# Design review: a minibinder for ribosomal protein bL21

The target was the large ribosomal subunit protein bL21.

Target sequence: MYVIVEINGQQFKAEQGKKLFVHHIQNAESGAVVEFDKVLLVDNNGEVTVGVPTVEGAKVVCEVLSPLVKGDKVLVFHKKRRKGYRKLNGHRQQFTEVSIKEVIA

Starting binder: GGSAFSRRLRIKVPVPGEGRRFVQEVRFRSERLRERFLREALRLAQRIAAERASFREAKRRIRRFFRRFLGENPDARLLSESEQ

Here is the predicted structure of the unmutated complex.
Amino acid sequence: MYVIVEINGQQFKAEQGKKLFVHHIQNAESGAVVEFDKVLLVDNNGEVTVGVPTVEGAKVVCEVLSPLVKGDKVLVFHKKRRKGYRKLNGHRQQFTEVSIKEVIA
Amino acid sequence: GGSAFSRRLRIKVPVPGEGRRFVQEVRFRSERLRERFLREALRLAQRIAAERASFREAKRRIRRFFRRFLGENPDARLLSESEQ
């Protein structure tokens, strides 16, 4: 079972036991519980519910692993490595690493 | 991939304003085709919500999407359609 959850304007595929890198969550600490309730789609082994705009009663329960992770690591993870970007831009996005503990649908 | 039409999905799209669901059962020959279909269905659902379409209008747009997608992709087949 997986869901599509919207967090801060971005869509993420969420499965129990997987990890996400989301935009930095202010004042989050390792071990903190964070819930995301903007679930757009639920796929329960072929039983798909699509939200208009959200699937009511669905949520993703996460635990913070790393409160602050700097930019390049997430970009390399998603597309390909960007070895030179620090030298070119000098900008670094801030992320929070979370573990998906439970997907309630 | 595998056997023809082996990627069966039951898709439940709730429609705003009436509490009803428009249910489609579609079989796909490949996982890639299924994933593309779901991405497009999600985009349509978000547009329907943003436009605050009536149930009748939402149903019409969903049916049009299905007809177009299935006409363009013979490896996907509509099995059933209903309202709840």

All structures and binding changes described here were computed from modelled interfaces, and none was measured.

## The binder's first strand

In step 1, the Ile11→Val substitution reduced predicted affinity, so the starting design remained the baseline. Both side chains only grazed the target's Val48 and Val50. Valine is a methylene group smaller and may have filled the space less well, but the contacts showed no difference to explain the loss.

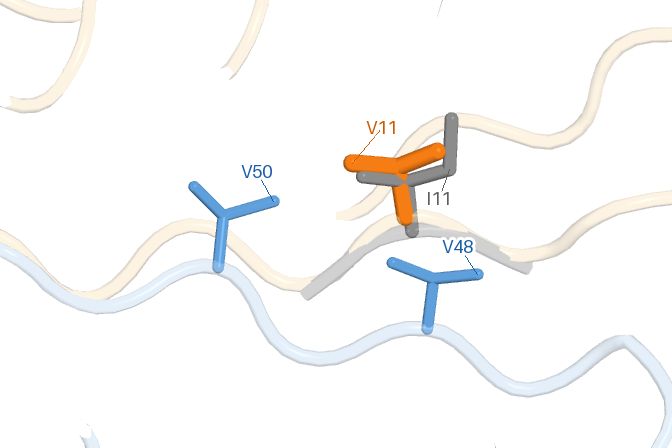
Ile11→Val beside the target's Val48 and Val50, with the old side chain in gray, the new one in orange and target residues in blue. Only one of the repeated predictions is pictured each time, with dashes for its possible hydrogen bonds; a bond that most other predictions lack is treated as absent in the text.

For Arg10→Ala, step 2, the model gave essentially unaltered binding, and the baseline stood. Arginine had formed a salt bridge with the target's Glu47 and backbone hydrogen bonds with Gly46 and Val48. Alanine gave up the bridge but still paired its backbone, now with Val48 and Val50. That suggested the strand pairing mattered more here than the charge.

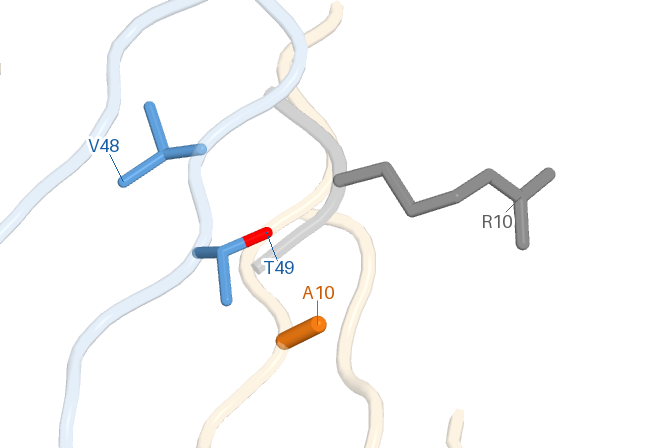
Arg10→Ala with the target's Val48 and Thr49, the old binder laid onto the new pose.

## The scaffold and the first helix

Following Arg27→Asn and Phe66→Tyr in step 3, the binder was predicted to bind more tightly, and this version became the baseline. Position 27 lies on its second strand and position 66 on its second helix. Neither touched the target consistently before or after, so the contacts left the gain unexplained, and neither change could be credited alone.

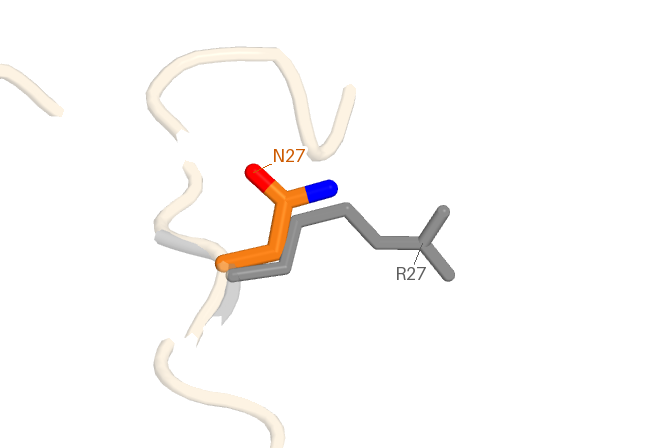
Arg27→Asn, with no target residue near enough to draw.

Step 4, Ala41→Leu, came out better than the baseline in the prediction and was carried forward. On the binder's first helix, alanine had hardly reached the target's Val50, whereas leucine packed against it, plausibly burying more nonpolar surface. The binder's Pro14 and Gln46 also gained packing on the target's Thr49 and Pro53, respectively, while its Ile11 eased off Val50 and its Leu38 off Val48.

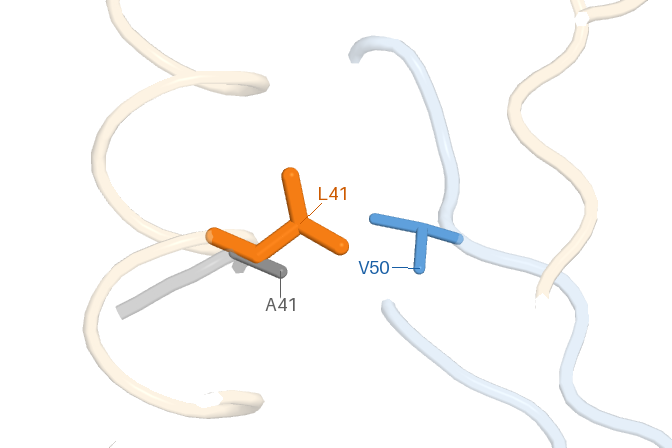
Ala41→Leu and the target's Val50.

## Where strand and helix meet the target

Step 5 combined Arg10→Ile, Lys12→Tyr and Ala45→His, which was predicted to bind far worse than the baseline and was dropped. Both strand positions kept their backbone hydrogen bonds but lost their salt bridges to the target's Glu47. On the helix, Ala45 had sat lightly against the target's Val50, Gly51 and Val52. Histidine pressed on Val50, while the binder's Leu41 lost that contact and its Gln46 lost a hydrogen bond to the target's Pro53 backbone. Crowding was one possible cause, lost charge pairing another.

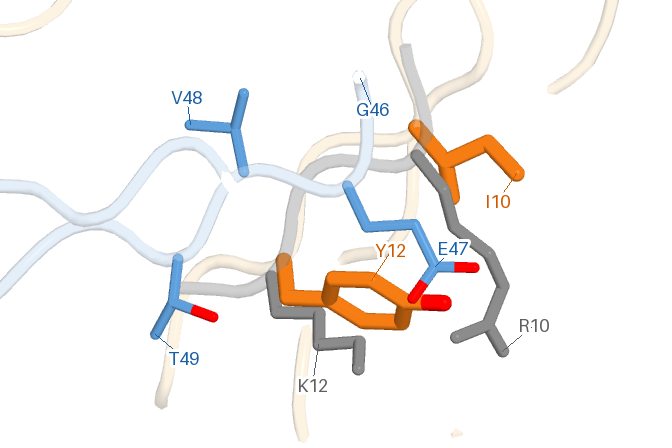
Lys12→Tyr and Arg10→Ile along the target's Gly46, Glu47, Val48 and Thr49.

In step 6, the substitutions Arg10→Pro, Leu38→Ser and Leu41→Tyr sharply reduced predicted affinity and were discarded. The model could not place this binder reliably. Proline lacks the amide hydrogen needed for normal strand pairing, serine removed nonpolar bulk near the target's Val48, and tyrosine put a large ring where leucine had met Val50. Any of these could have contributed.

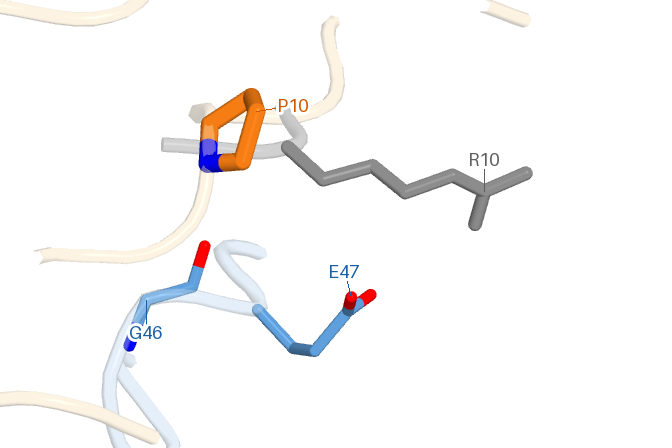
Arg10→Pro near the target's Gly46 and Glu47, the variant laid onto the earlier design's pose.

The model returned about the same binding for Phe22→Leu, step 7, and phenylalanine stayed. Neither residue at this second-strand position held a contact with the target, consistent with a site that tolerated a smaller hydrophobic side chain.

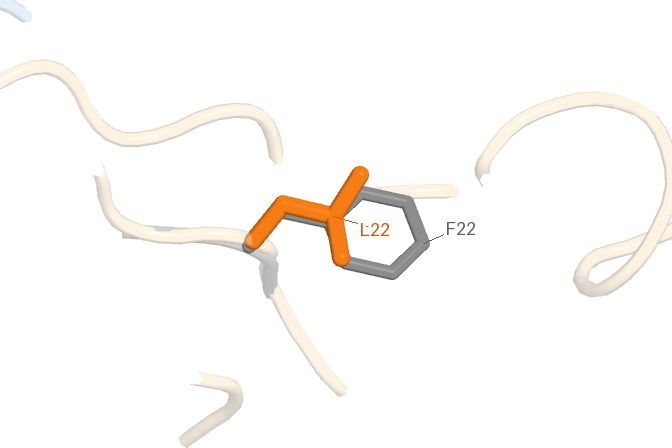
Phe22→Leu, with no target residue close enough to show.

After Lys12→Arg, Leu38→Gly and Ala45→Ser in step 8, the binder was expected to bind far less tightly, and the baseline held. No dependable bound structure emerged. Arginine preserved the charge that had paired with the target's Glu47, but glycine can destabilize a helix, and serine brought a hydroxyl toward the nonpolar stretch from Val50 to Val52. The helix changes were plausible suspects, though neither was isolated.

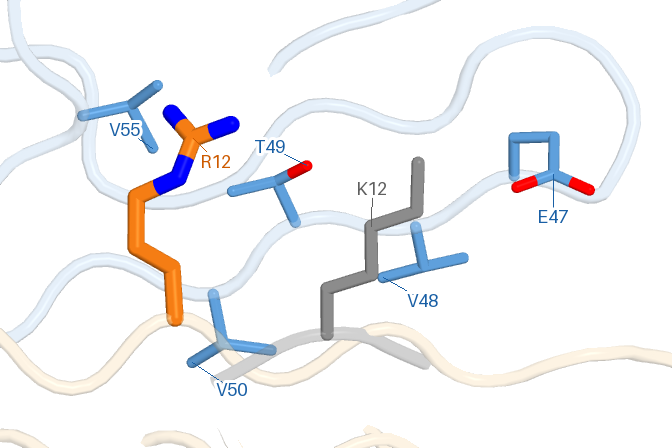
Lys12→Arg near the target's Glu47, Val48, Thr49, Val50 and Val55, the variant laid onto the earlier design's pose.

Step 9, with Lys12→Arg, Pro14→Asp and Ile48→Leu, fell far below the baseline in the prediction and was not kept. Arginine retained the salt bridge and backbone bonds and added packing on the target's Thr49. Aspartate exchanged proline's packing on Thr49 for backbone bonds to Val50 and Val52. However, leucine only brushed Val52, where isoleucine had packed, and the binder's Leu9, Ile11 and Gln46 also lost packing. The extra hydrogen bonds apparently did not offset the looser fit.

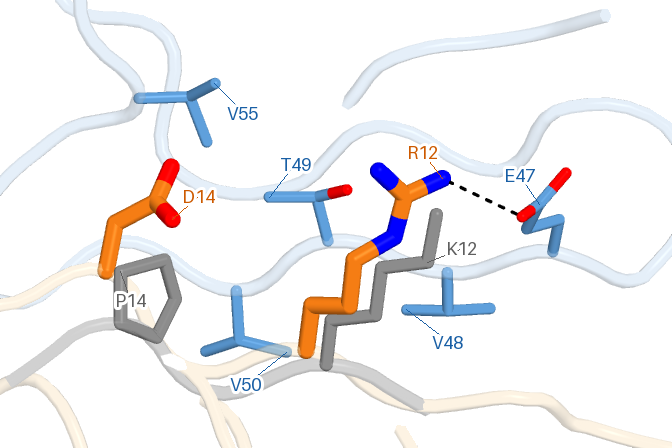
Lys12→Arg and Pro14→Asp with the target's Glu47, Val48, Thr49, Val50 and Val55.

Versus the baseline, Arg10→Lys with Leu38→Phe, step 10, was predicted to bind about equally well and was not adopted. Lysine kept the backbone bonds but lost contact with the target's Glu47. Phenylalanine packed on the target's Leu41 and Val48, which leucine had only skimmed. Meanwhile the binder's own Leu41 left Val50, and its Arg34 approached the target's like-charged Lys13. Gains and losses may have cancelled.

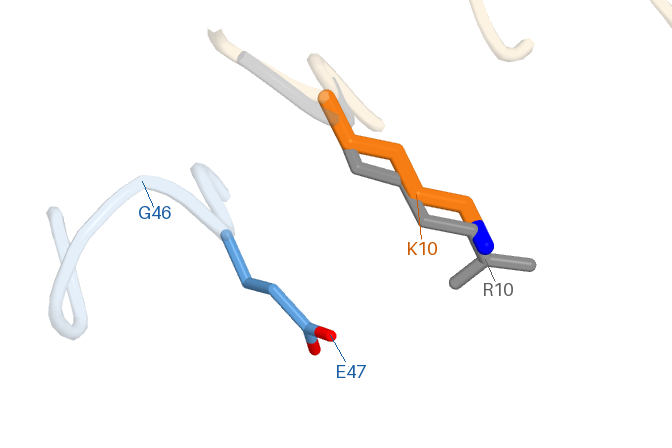
Arg10→Lys next to the target's Gly46 and Glu47.

## The helix along the target's Val50 to Pro53

The step 11 substitutions, Ala45→Val and Gln46→Val, greatly reduced predicted affinity and were set aside. Val45 packed on the target's Val50, but the binder's Leu41 lost Val50 and its Ile48 lost Val52. Gln46 had packed on the target's Pro53 and hydrogen-bonded to its backbone, whereas valine, with no side-chain donor, merely grazed Gln11 and Leu40. Two beta-branched residues may also have suited the helix poorly.

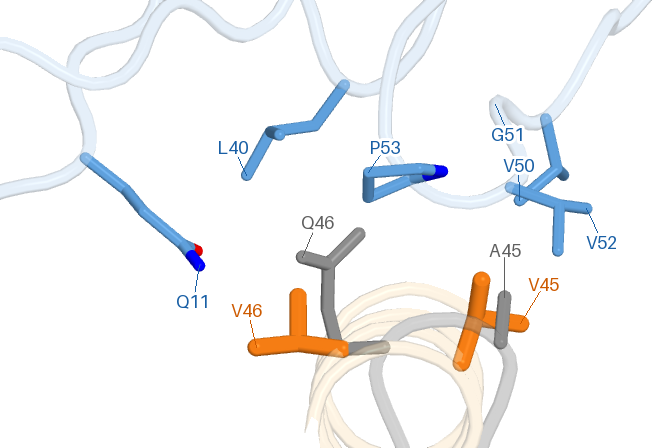
Ala45→Val and Gln46→Val with the target's Gln11, Leu40, Val50, Gly51, Val52 and Pro53.

For Ala45→Gly with Ala49→Trp, step 12, the model gave severely impaired binding, leaving the baseline in place. Glycine lost alanine's light touch on the target. Ala49 had packed on the target's Val52 and Pro53, but tryptophan kept only Val52, and the binder's Ile48 came away from that residue. The large ring may have propped the helix off the surface, or glycine may have loosened it.

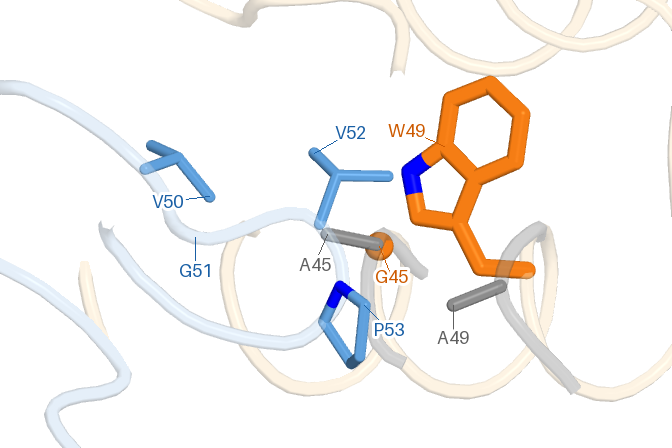
Ala49→Trp and Ala45→Gly facing the target's Val50, Gly51, Val52 and Pro53.

## The two ends of the first helix

Following Arg34→Met in step 13, the binder was expected to bind about as tightly as the baseline, which was retained. Arg34 had formed a salt bridge with the target's Asp43 in the starting design but made no stable contact in this baseline, and neither did methionine. The binder's Arg7 paired with Asp43 in the variant, suggesting that this acid had no fixed partner.

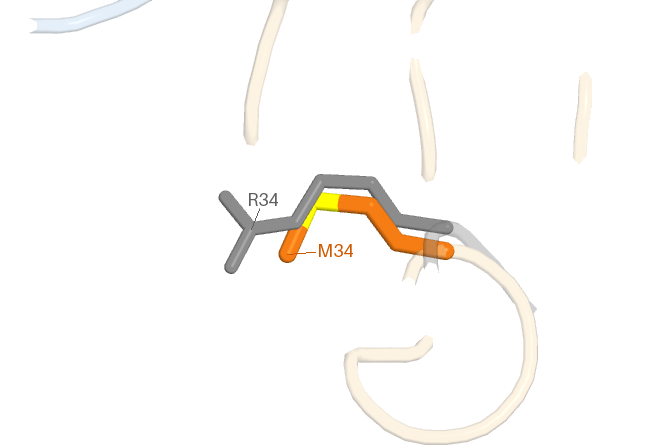
Arg34→Met, with no target residue within drawing range.

Step 14 brought Val13→Arg, Pro16→Lys and Ala45→Pro, a set predicted to be far worse than the baseline and not carried forward. Its placement on the target was uncertain. Val13 on the strand had packed on the target's Val50, and Pro16 in the following loop on Val52. Both became long, charged residues ill suited to those valines, while proline could have kinked the helix.

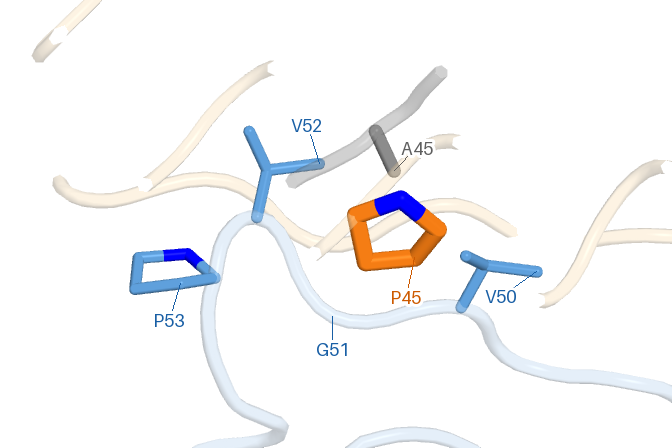
Ala45→Pro with the target's Val50, Gly51, Val52 and Pro53.

Compared with the baseline, Ala49→Phe alone, step 15, was modelled as binding far worse, and alanine stayed. The ring still packed on the target's Val52 and Pro53, but the neighbors shifted. The binder's Leu41 lost Val50, its Gln46 lost packing on Pro53, and its Pro14 moved from Thr49 to Val52, although its Leu38 gained Val48. This suggested that a small residue at position 49 let the helix sit close.

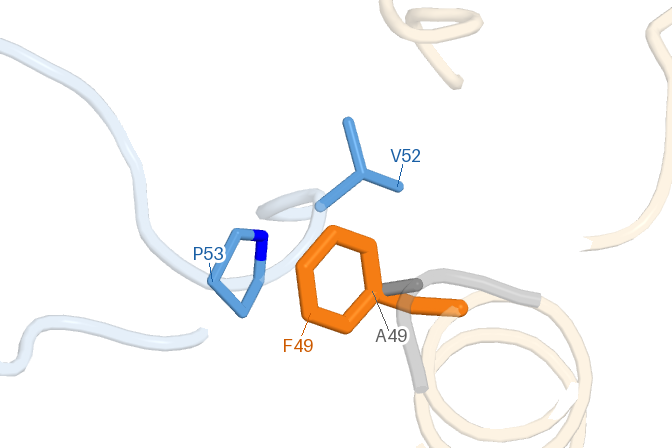
Ala49→Phe against the target's Val52 and Pro53.

## The strand edge and the helix flank

In step 16, the substitutions Leu9→Thr, Glu25→Val and Ala53→Leu enhanced predicted affinity and formed the new baseline. Threonine packed on the target's Gly46 and Val48 as leucine had. Position 25 on the second strand and position 53 in a loop remained clear of the target. The binder's Leu38 gained packing on Val48, while its Lys12 lost the Glu47 salt bridge. Threonine and valine both favor strands and may have steadied the sheet, but the contacts did not identify a cause.

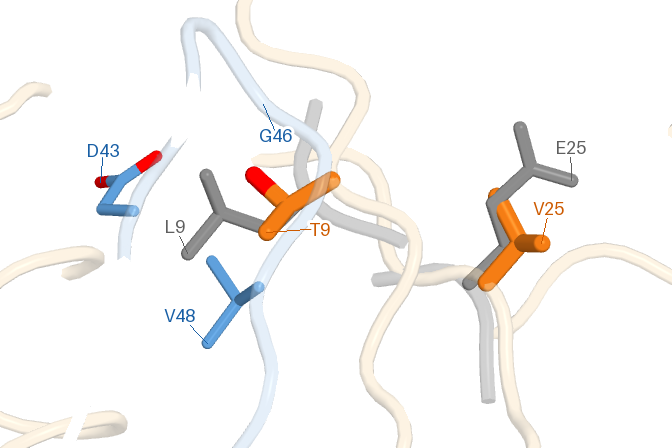
Leu9→Thr and Glu25→Val with the target's Asp43, Gly46 and Val48.

The model showed binding essentially unchanged for Arg10→Asn, step 17, and arginine was kept. Asparagine preserved the backbone bonds and the packing on the target's Glu47, and added a hydrogen bond to it. The binder's Lys12 also regained its salt bridge. Polar contacts with Glu47 again seemed to count for little.

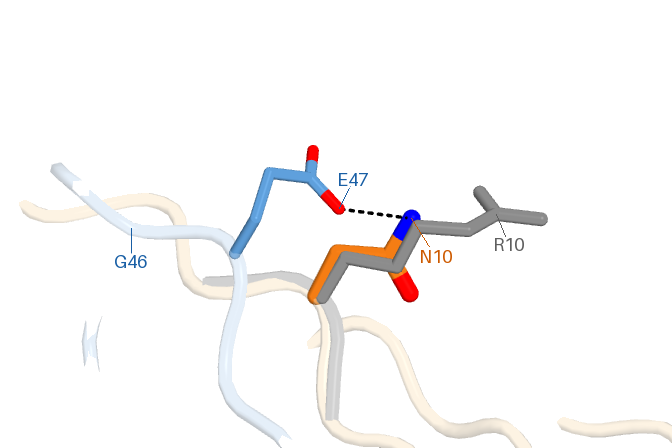
Arg10→Asn beside the target's Gly46 and Glu47.

With Arg8→Gln, Arg10→Lys and Ala49→Met in step 18, the binder was predicted to bind far less tightly, so the baseline stood. Position 8 only brushed the target's Gly46 either way, and lysine kept the backbone bonds but lost packing on Glu47. Methionine still met Val52 and Pro53, yet the binder's Gln46 lost its hydrogen bond to Pro53 and its packing on Leu40. Given the phenylalanine result, bulk at position 49 was the likeliest cause.

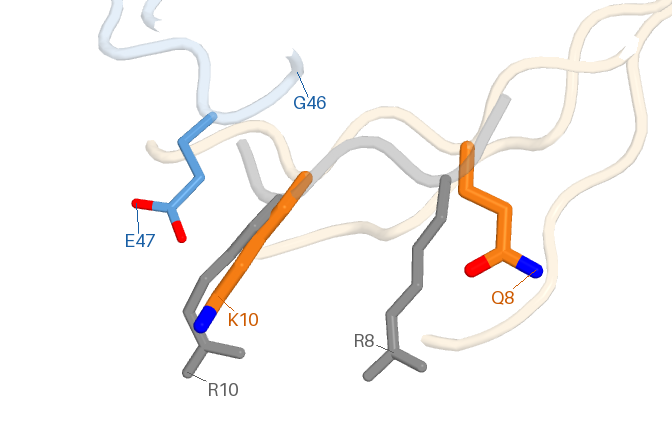
Arg10→Lys and Arg8→Gln near the target's Gly46 and Glu47.

Step 19, Arg34→His with Leu42→Phe, came out worse than the baseline in the prediction and was dropped. Arg34 had again bridged to the target's Asp43 in this baseline, while histidine only grazed Asp43 and Tyr2. Phenylalanine extended leucine's packing on the target's Ile4 and Leu40 to Gln11 and Leu41. Since methionine had been tolerated at position 34, an awkward fit of the ring was plausible, though the lost bridge could not be excluded.

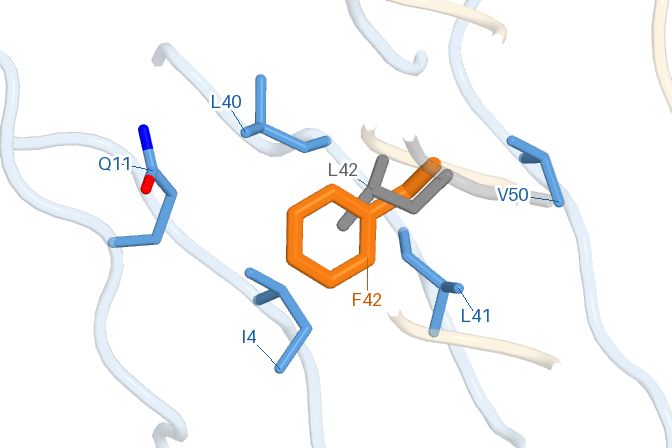
Leu42→Phe among the target's Ile4, Gln11, Leu40, Leu41 and Val50.

## The resulting interface

The best design was the baseline from step 16, carrying Leu9→Thr, Glu25→Val, Arg27→Asn, Ala41→Leu, Ala53→Leu and Phe66→Tyr. It was predicted to bind far better than the start, with a confidently modelled interface.

Final binder: GGSAFSRRTRIKVPVPGEGRRFVQVVNFRSERLRERFLRELLRLAQRIAAERLSFREAKRRIRRFYRRFLGENPDARLLSESEQ

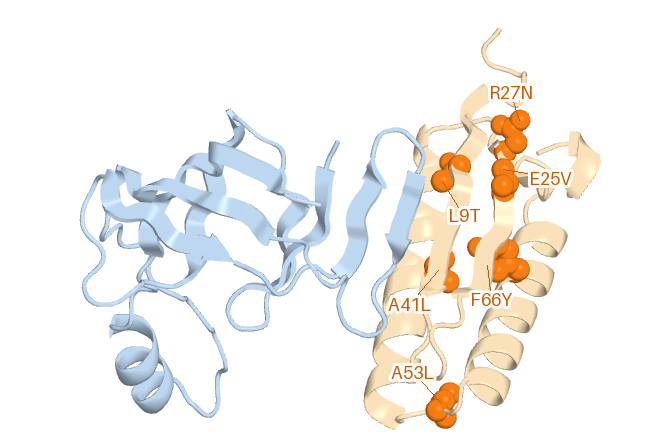
The whole final complex, with the target in pale blue, the binder in pale orange and the side chains that differ from the start as orange spheres.

The predictions favored a binder strand paired, through the backbone at positions 10 and 12, with the target's Gly46, Val48 and Val50. Isoleucine was preferred to valine at position 11, and Thr9, Val13, Pro14 and Pro16 packed along the target from Gly46 to Val52. Position 10 accepted alanine or asparagine, and salt bridges to the target's Glu47 and Asp43 appeared secondary.

On the helix, the predictions favored medium-sized aliphatic side chains: Leu38 on the target's Val48, Leu41 on Val50, Leu42 on Ile4 and Leu40, and Ile48 on Val52. Leucine at position 41 was the only gain traced to a single change. The binder's Gln46 supplied both packing and a hydrogen bond at the target's Pro53.

Where the helix lay closest, at positions 45 and 49, the predictions favored alanine. Every variant altering either fared far worse, although only Ala49→Phe was tested alone. The features to avoid were bulk at those positions and, on evidence from combined changes only, proline within the paired stretch of strand, proline or glycine in the helix, and charges facing the target's valines.